A tryptophan, the only one in its chain, sits in a largely helical site on a DUF3572 domain-containing protein from Pseudomonadota, in a patch that also holds leucines, valines and arginines. The binder designed against this site is a nanobody of 113 residues. All structures and binding effects described here come from calculation, and only experiment could confirm them.

The target sequence is: MRDRDSNEDAEALALRALVWTLVEPDRAMRLLSVTGLEPHDLRARASDPTVLSAALGFLENHEPDLIACAESLGVKPEALVRAHAKLDQGEFEA

The starting nanobody is: QVQLVESGGGLVQPGRSLRLSCAASGYTISGYLMAWYRQAPGKQRELVASIVDEGLIYYADSVKGRFTISRDNGKNTVYLQMNSLKPEDTAVYYCNVILDDYWGQGTQVTVSS

Here is the predicted structure of the unmutated complex.
């Protein structure tokens, strides 16, 4: 059922979504433009929850990319939305 | 000045293994999104695998289950273990930080009978 994938792996799913976003140059530039992040932030702080959350928020605000990303990663779009919410709040489920 | 030096390539038969190394100098790789790319003749460079921490890893579909990316922060090095090599894996392999414009010489991997 779940929930290992959807719950404890929010950072891993977010990283996969971030990399998916970055391999397409036009999408990567839109991410930078929308989030105000710089290329260095994506290179050096990719494990930072604030960077990962920003990438998911970007996708969440552009539904065609959200859907395409979810399909590419083999997850439902709702899994990306849940991962975003967890990273944005700092999860204390342990 | 960031410098990344790739090594470990070679000529091997299909089904064999190689381990590529990427030694970094000029900065510590901890916290950086490090990646392996490859470029076959006449093709565009493609992302193969990336890693930021031990548990945050991405693989291209074409290499999942066969390639393993890892890092050793103590040696400031990223590795790519390539198992079950196929002729289609023939390429120059590059290590880089994601979105970086500078590319080293890479290391040639040739898989041929």
């Amino acid at each position: 059922m779940r929930d290992r994938d959807s719950n404890e792996d929010a950072e891993a799913l977010a990283l996969r979504a971030l990399v998916w976003t970055l391999v397409e140059p036009d999408r990567a530039m839109r991410l930078l433009s929308v989030t105000g992040l710089e290329p260095h932030d994506l290179r050096a702080r990719a494990s930072d929850p604030t960077v990962l959350s920003a990438a998911l928020g970007f996708l969440e605000n552009h539904e065609p990319d959200l859907i395409a990303c979810a399909e590419s990663l083999g997850v439902k779009p709702e899994a990306l939305v849940r991962a975003h919410a967890k990273l944005d709040q700092g999860e204390f489920e342990a | 000045q960031v410098q990344l030096v790739e090594s470990g390539g070679g000529l091997v038969q299909p089904g064999r293994s190689l381990r590529l190394s990427c030694a970094a100098s000029g900065y510590t790789i901890s916290g950086y999104l490090m990646a392996w790319y490859r470029q076959a003749p006449g093709k565009q460079r493609e992302l193969v695998a990336s890693i930021v921490d031990e548990g945050l890893i991405y693989y291209a579909d074409s290499v999942k289950g066969r390639f393993t990316i890892s890092r050793d922060n103590g040696k400031n090095t990223v590795y790519l273990q390539m198992n079950s090599l196929k002729p289609e894996d023939t390429a120059v392999y590059y290590c880089n930080v994601i979105l970086d414009d500078y590319w080293g010489q890479g290391t040639q991997v040739t898989v041929s009978s």

Residues are numbered sequentially along each chain rather than by an antibody scheme. Every mutation is made in the binder, and each round is compared with the working design, the best one so far. The starting nanobody has no reliably modelled position on the target.

The first round, L56I in CDR2, is predicted to be tolerated, with no real gain or loss. Neither isomer gives the nanobody a dependable placement, so there are no contacts to compare, and the starting design is kept.

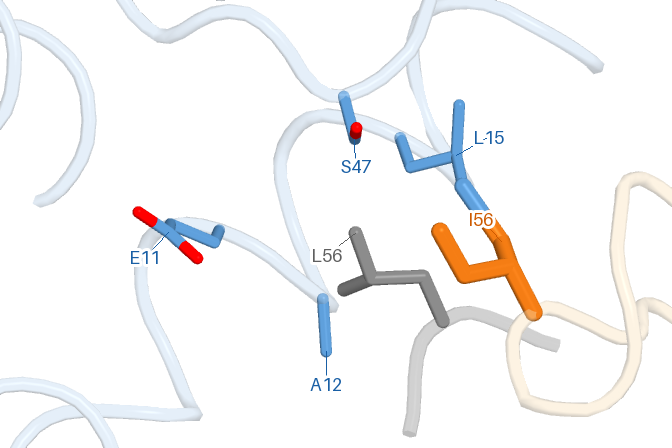
L56I beside target Glu11, Ala12, Leu15 and Ser47, with the old side chain in gray, the new one in orange and the target's residues in blue. These views use one predicted model apiece and draw its polar contacts as dashes; only those that persist from model to model count as bonds in the text.

Together, D53K and Y58M in CDR2 are predicted to be advantageous. The nanobody now adopts a defined pose, with Lys53 against target Ser47 and Met58 against target Arg16. The pair reverses a charge and replaces a ring with a flexible chain, and this round cannot separate the two effects. Both mutations enter the working design.

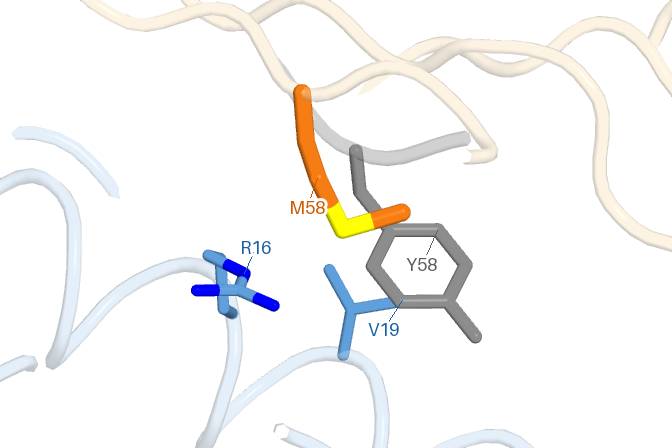
Y58M with target Arg16 and Val19.

Combining L33N in CDR1 with M58F is predicted to be severely damaging. Leu33 had packed against target Val19 and Ala46 while its backbone hydrogen-bonded to that of target Arg43, and Met58 had rested on target Arg16. The mutant loses its defined pose. A polar amide may suit the nonpolar surroundings of position 33 poorly, though Phe58 could share the blame.

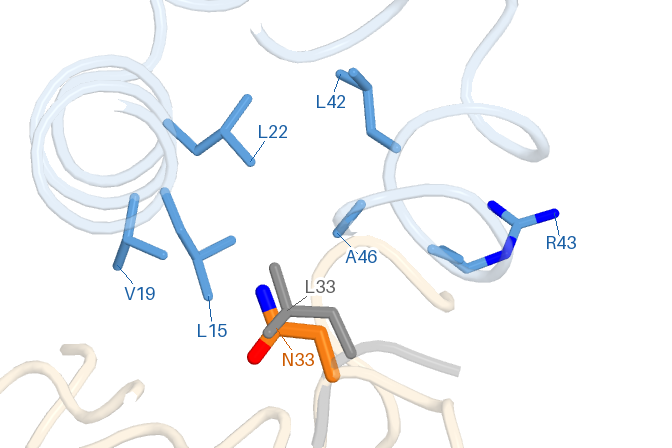
L33N among target Leu15, Val19, Arg43 and Ala46.

L33P alone is also predicted to be very damaging, and again no trustworthy pose remains. Proline offers less nonpolar reach than leucine, restricts the backbone and lacks an amide hydrogen, so it plausibly upsets both the packing and the backbone pairing with target Arg43.

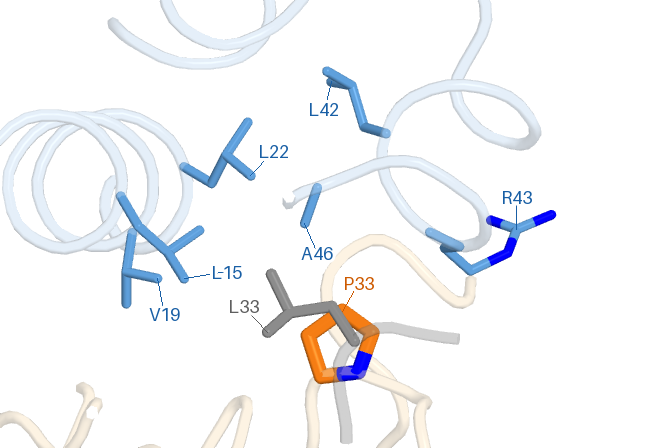
L33P with target Val19, Leu42, Arg43 and Ala46.

For G31A in CDR1, the predicted effect is damaging, though less severely. Gly31 only grazes target Arg43 and Ala44, yet adding a methyl group leaves the placement uncertain. Such faint contacts do not explain the loss; the loop may need a backbone shape that glycine adopts most easily.

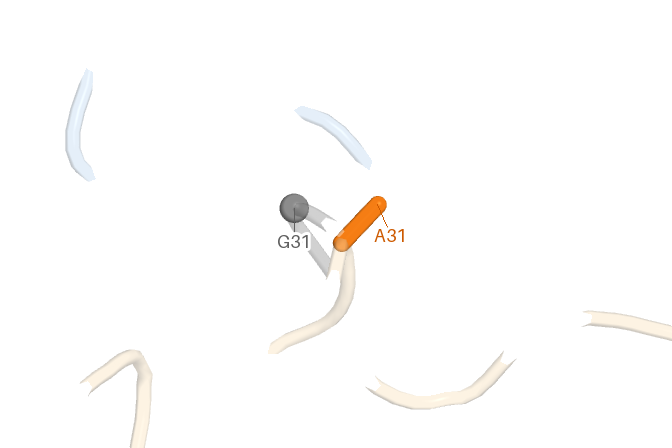
G31A, with no target residue near enough to be drawn.

Back in CDR2, L56M is predicted to be advantageous. Methionine lies against target Glu11, Leu15 and Ser47 just as leucine did, while binder Ile98 in CDR3 gains packing on target Arg43. The unbranched chain may settle more comfortably on the same surface and let the nanobody seat better. Met56 is carried forward.

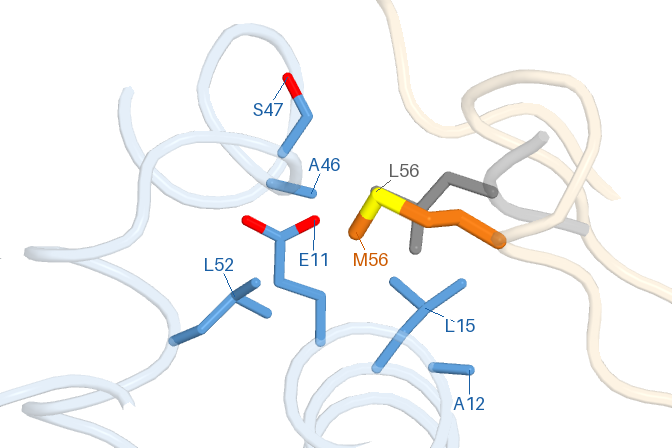
L56M with target Glu11, Leu15, Ala46 and Ser47.

The pairing of L33M with L99F in CDR3 is predicted to be highly damaging. In the working design, Leu33 touches target Leu15, Val19 and Ala46, while Leu99 packs against target Leu22, Pro39 and Leu42, and both bond to target Arg43 through their backbones. The double mutant has no settled pose. Since both replacements are hydrophobic, shape probably matters at one or both positions.

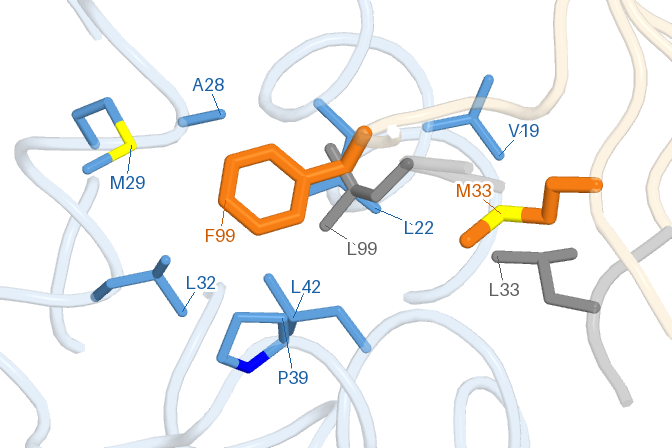
L99F and L33M with target Val19, Leu22, Pro39 and Leu42.

Y32I in CDR1 is predicted to be strongly damaging. The tyrosine ring lay against target Arg43 and Ala44, which isoleucine merely brushes. Binder Leu33 gains target Arg43 but loses Leu15, and binder Ile98 loses its packing on that arginine. A broad aromatic ring seems to cover this surface in a way that a short, branched chain cannot.

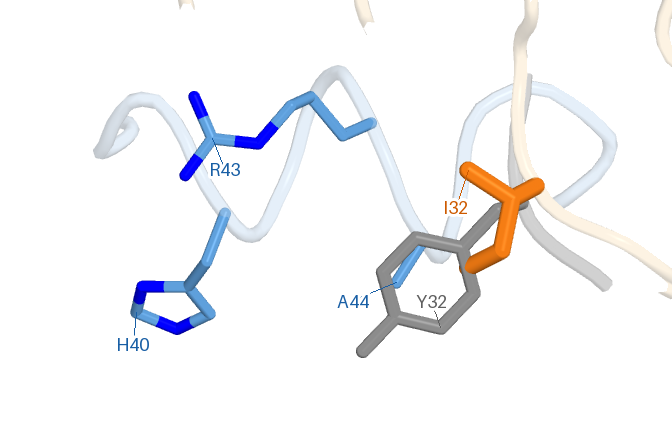
Y32I with target His40, Arg43 and Ala44.

Lengthening a CDR2 side chain with V52L is predicted to be very damaging. Valine touched target Leu15 and Ser47, whereas leucine keeps only Leu15. Binder Met58 picks up target Trp20, but Tyr32 loses target Ala44, and Leu33 loses both target Leu15 and its backbone bond to Arg43. The extra bulk may lever CDR1 out of position.

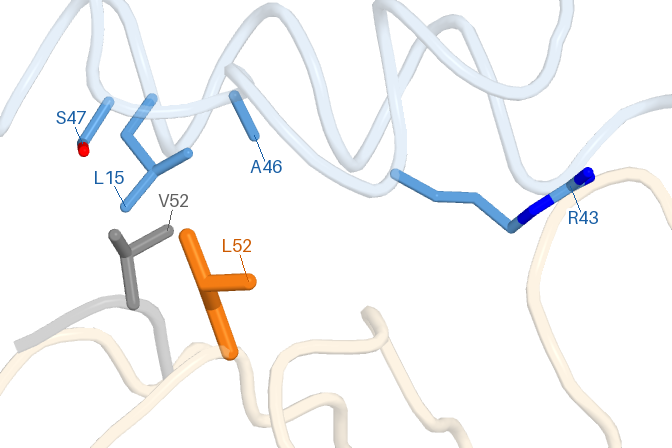
V52L with target Leu15, Arg43, Ala46 and Ser47.

When Y32M and L99R are made together, the result is predicted to be severely damaging. The model can no longer place the nanobody with confidence. The pair removes the ring from target Arg43 and Ala44 and puts a positive charge where leucine met target Leu22, Pro39 and Leu42. Either change could account for the loss.

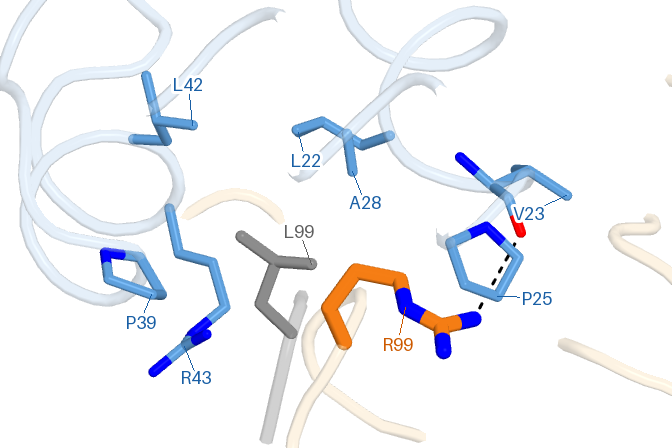
L99R with target Leu22, Pro39, Leu42 and Arg43.

S50D in CDR2 is likewise predicted to be highly damaging. Serine made only glancing contact with target Val19, and with aspartate the pose becomes unreliable. A larger, charged group is probably costly so close to a hydrophobic surface, where it would shed water without finding a partner.

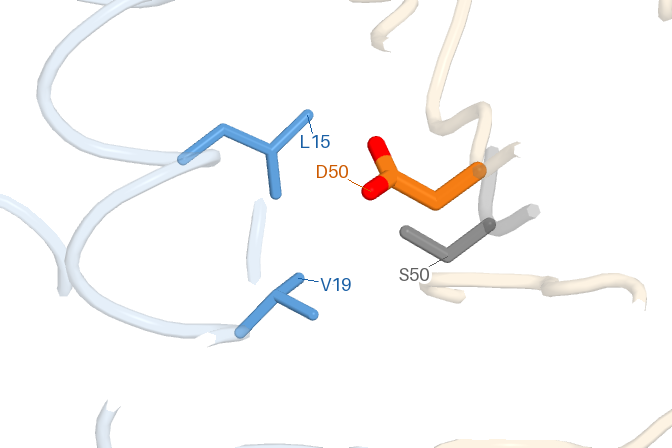
S50D with target Leu15 and Val19.

In CDR3, D101S is predicted to be advantageous. Neither aspartate nor serine holds a lasting contact with the target, although binder Ser50 now packs properly against target Val19. The benefit appears indirect, perhaps through loop shape or the loss of a negative charge, and the contacts do not settle which. Ser101 joins the working design.

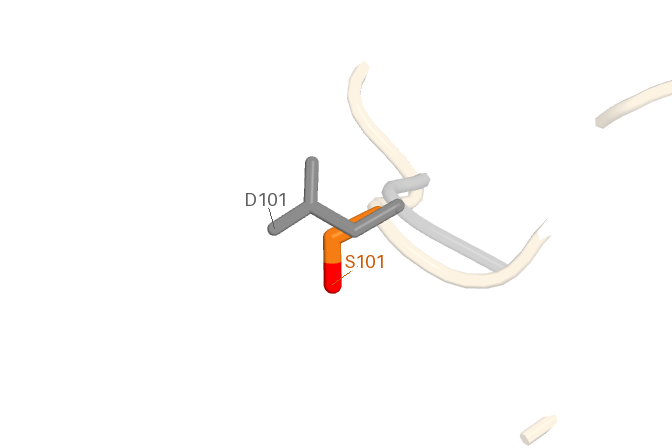
D101S, with no target residue within drawing range.

The CDR2 pair S50N and I57Y is predicted to be strongly damaging. Ser50 had packed on target Val19 and Ile57 had skimmed target Leu15 and Arg16, but the mutant has no dependable pose. Crowding at position 50 would agree with the aspartate result, although the bulky tyrosine cannot be excluded as the cause.

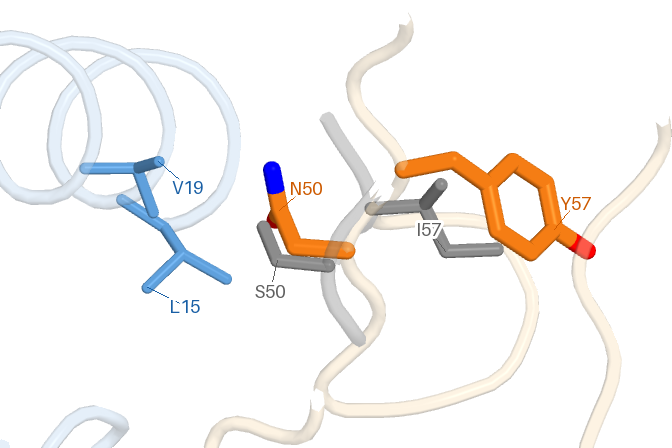
S50N and I57Y with target Leu15 and Val19.

At position 33, L33Q is predicted to be very damaging. Glutamine still touches target Val19 and hydrogen-bonds to its backbone, but gives up target Leu15, Ala46 and the backbone pairing with Arg43. Binder Leu47 and Ser50 also lose target Val19, and Met56 loses target Glu11. The new hydrogen bond apparently comes with a shifted pose and does not repay the lost packing.

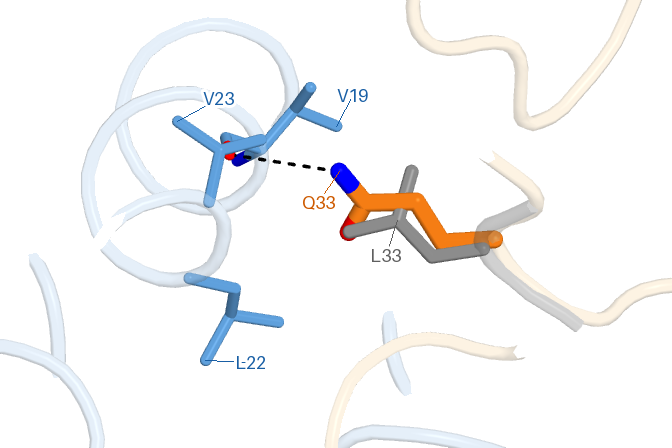
L33Q with target Val19, Leu22 and Val23, the old binder being laid onto the new pose.

Trimming one carbon with I98V in CDR3 is predicted to be severely damaging. Valine keeps isoleucine's contact with target Leu22, but the backbone hydrogen bond to target Arg43 disappears, and binder Leu33 loses target Leu15. The longer side chain may help hold the CDR3 backbone where it can meet the arginine.

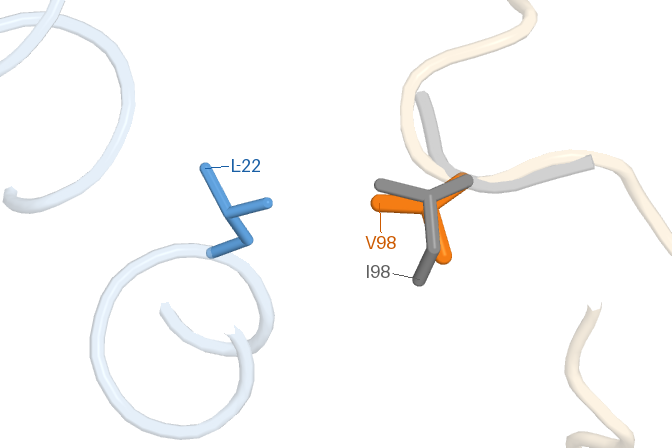
I98V with target Leu22.

M58Y, which restores the starting residue, is predicted to be advantageous. Methionine reached target Arg16 and Val19, and tyrosine adds Trp20. Its ring probably covers this patch well enough to outweigh what is lost elsewhere, as binder Leu33 leaves target Leu15 and both Ile98 and Leu99 leave target Leu22. Tyr58 is retained. This hints that the earlier paired gain owed more to Lys53 than to Met58, though the background has since changed.

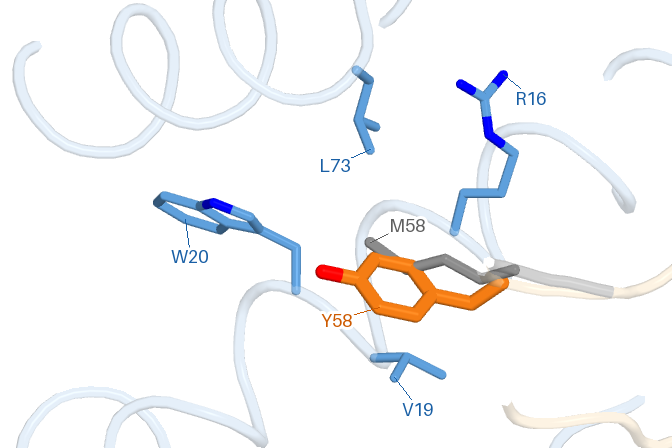
M58Y with target Arg16, Val19, Trp20 and Leu73.

G31D is predicted to be highly damaging. Aspartate, like glycine, makes only faint contact with target Arg43 and Ala44, and it forms no salt bridge. The contacts offer no explanation, but alanine's earlier result likewise suggests that this position is best left without a side chain.

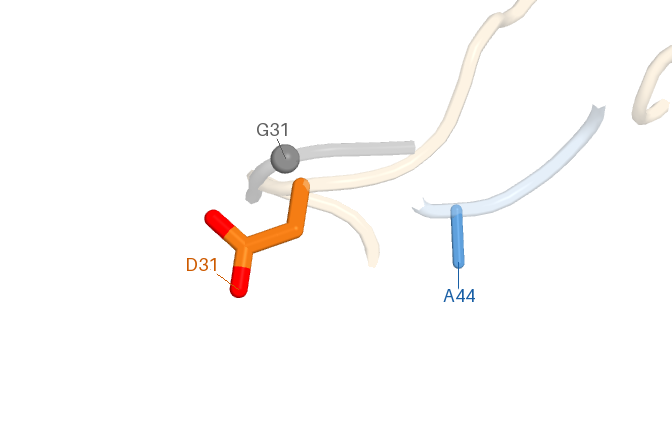
G31D with target Ala44.

In CDR3, D100E is predicted to be tolerated, leaving the design about where it was. Aspartate scarcely reached target Arg43, whereas the longer glutamate packs against it and forms a salt bridge. The costs of shedding water and ordering a flexible chain may cancel that attraction. Asp100 stays.

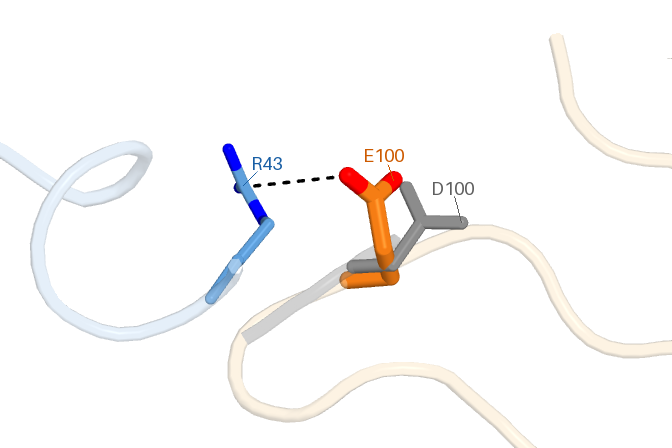
D100E with target Arg43.

The best design overall carries D53K, L56M and D101S, with position 58 back at tyrosine. It is predicted to be far better than the start, and its interface is confidently modelled.

Its sequence is: QVQLVESGGGLVQPGRSLRLSCAASGYTISGYLMAWYRQAPGKQRELVASIVKEGMIYYADSVKGRFTISRDNGKNTVYLQMNSLKPEDTAVYYCNVILDSYWGQGTQVTVSS

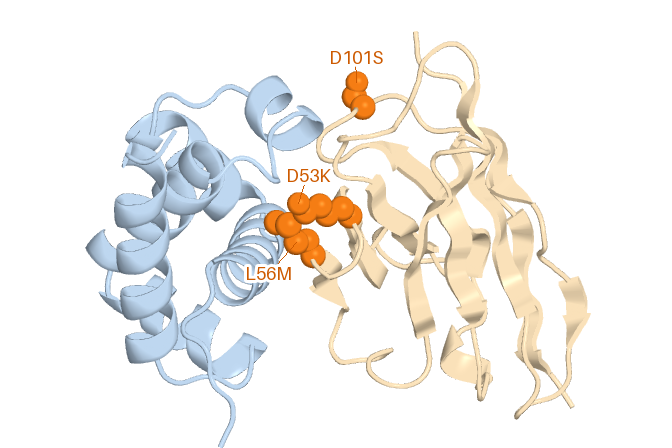
The final complex, with the target in pale blue, the binder in pale orange and the side chains that differ from the start as orange spheres.

The predictions favor a binder that engages target Arg43 through its backbone and covers the nonpolar surface around target Val19. Binder Leu33, Ile98 and Leu99 supply the backbone hydrogen bonds, while Tyr32, Val97 and Ile98 pack against the arginine. Position 32 appears to need an aromatic ring, position 33 a leucine, and position 98 the full length of isoleucine. Leucine at 99 covers target Pro39 and Leu42, although it is only ever changed alongside another residue. Around target Val19, which framework Leu47 also touches, the preference is for a small serine at 50 and a tyrosine at 58 that extends to target Arg16 and Trp20. A compact valine at 52 and a flexible methionine at 56 suit target Leu15 and Ser47. Lys53 and Ser101 are worth keeping, though neither has a clear contact in the final model.

The predictions argue against a side chain at 31, proline or a polar residue at 33, charge at 50 and extra bulk at 52. A new hydrogen bond or salt bridge is not enough on its own: the favored designs preserve close nonpolar packing and the backbone bonds to target Arg43.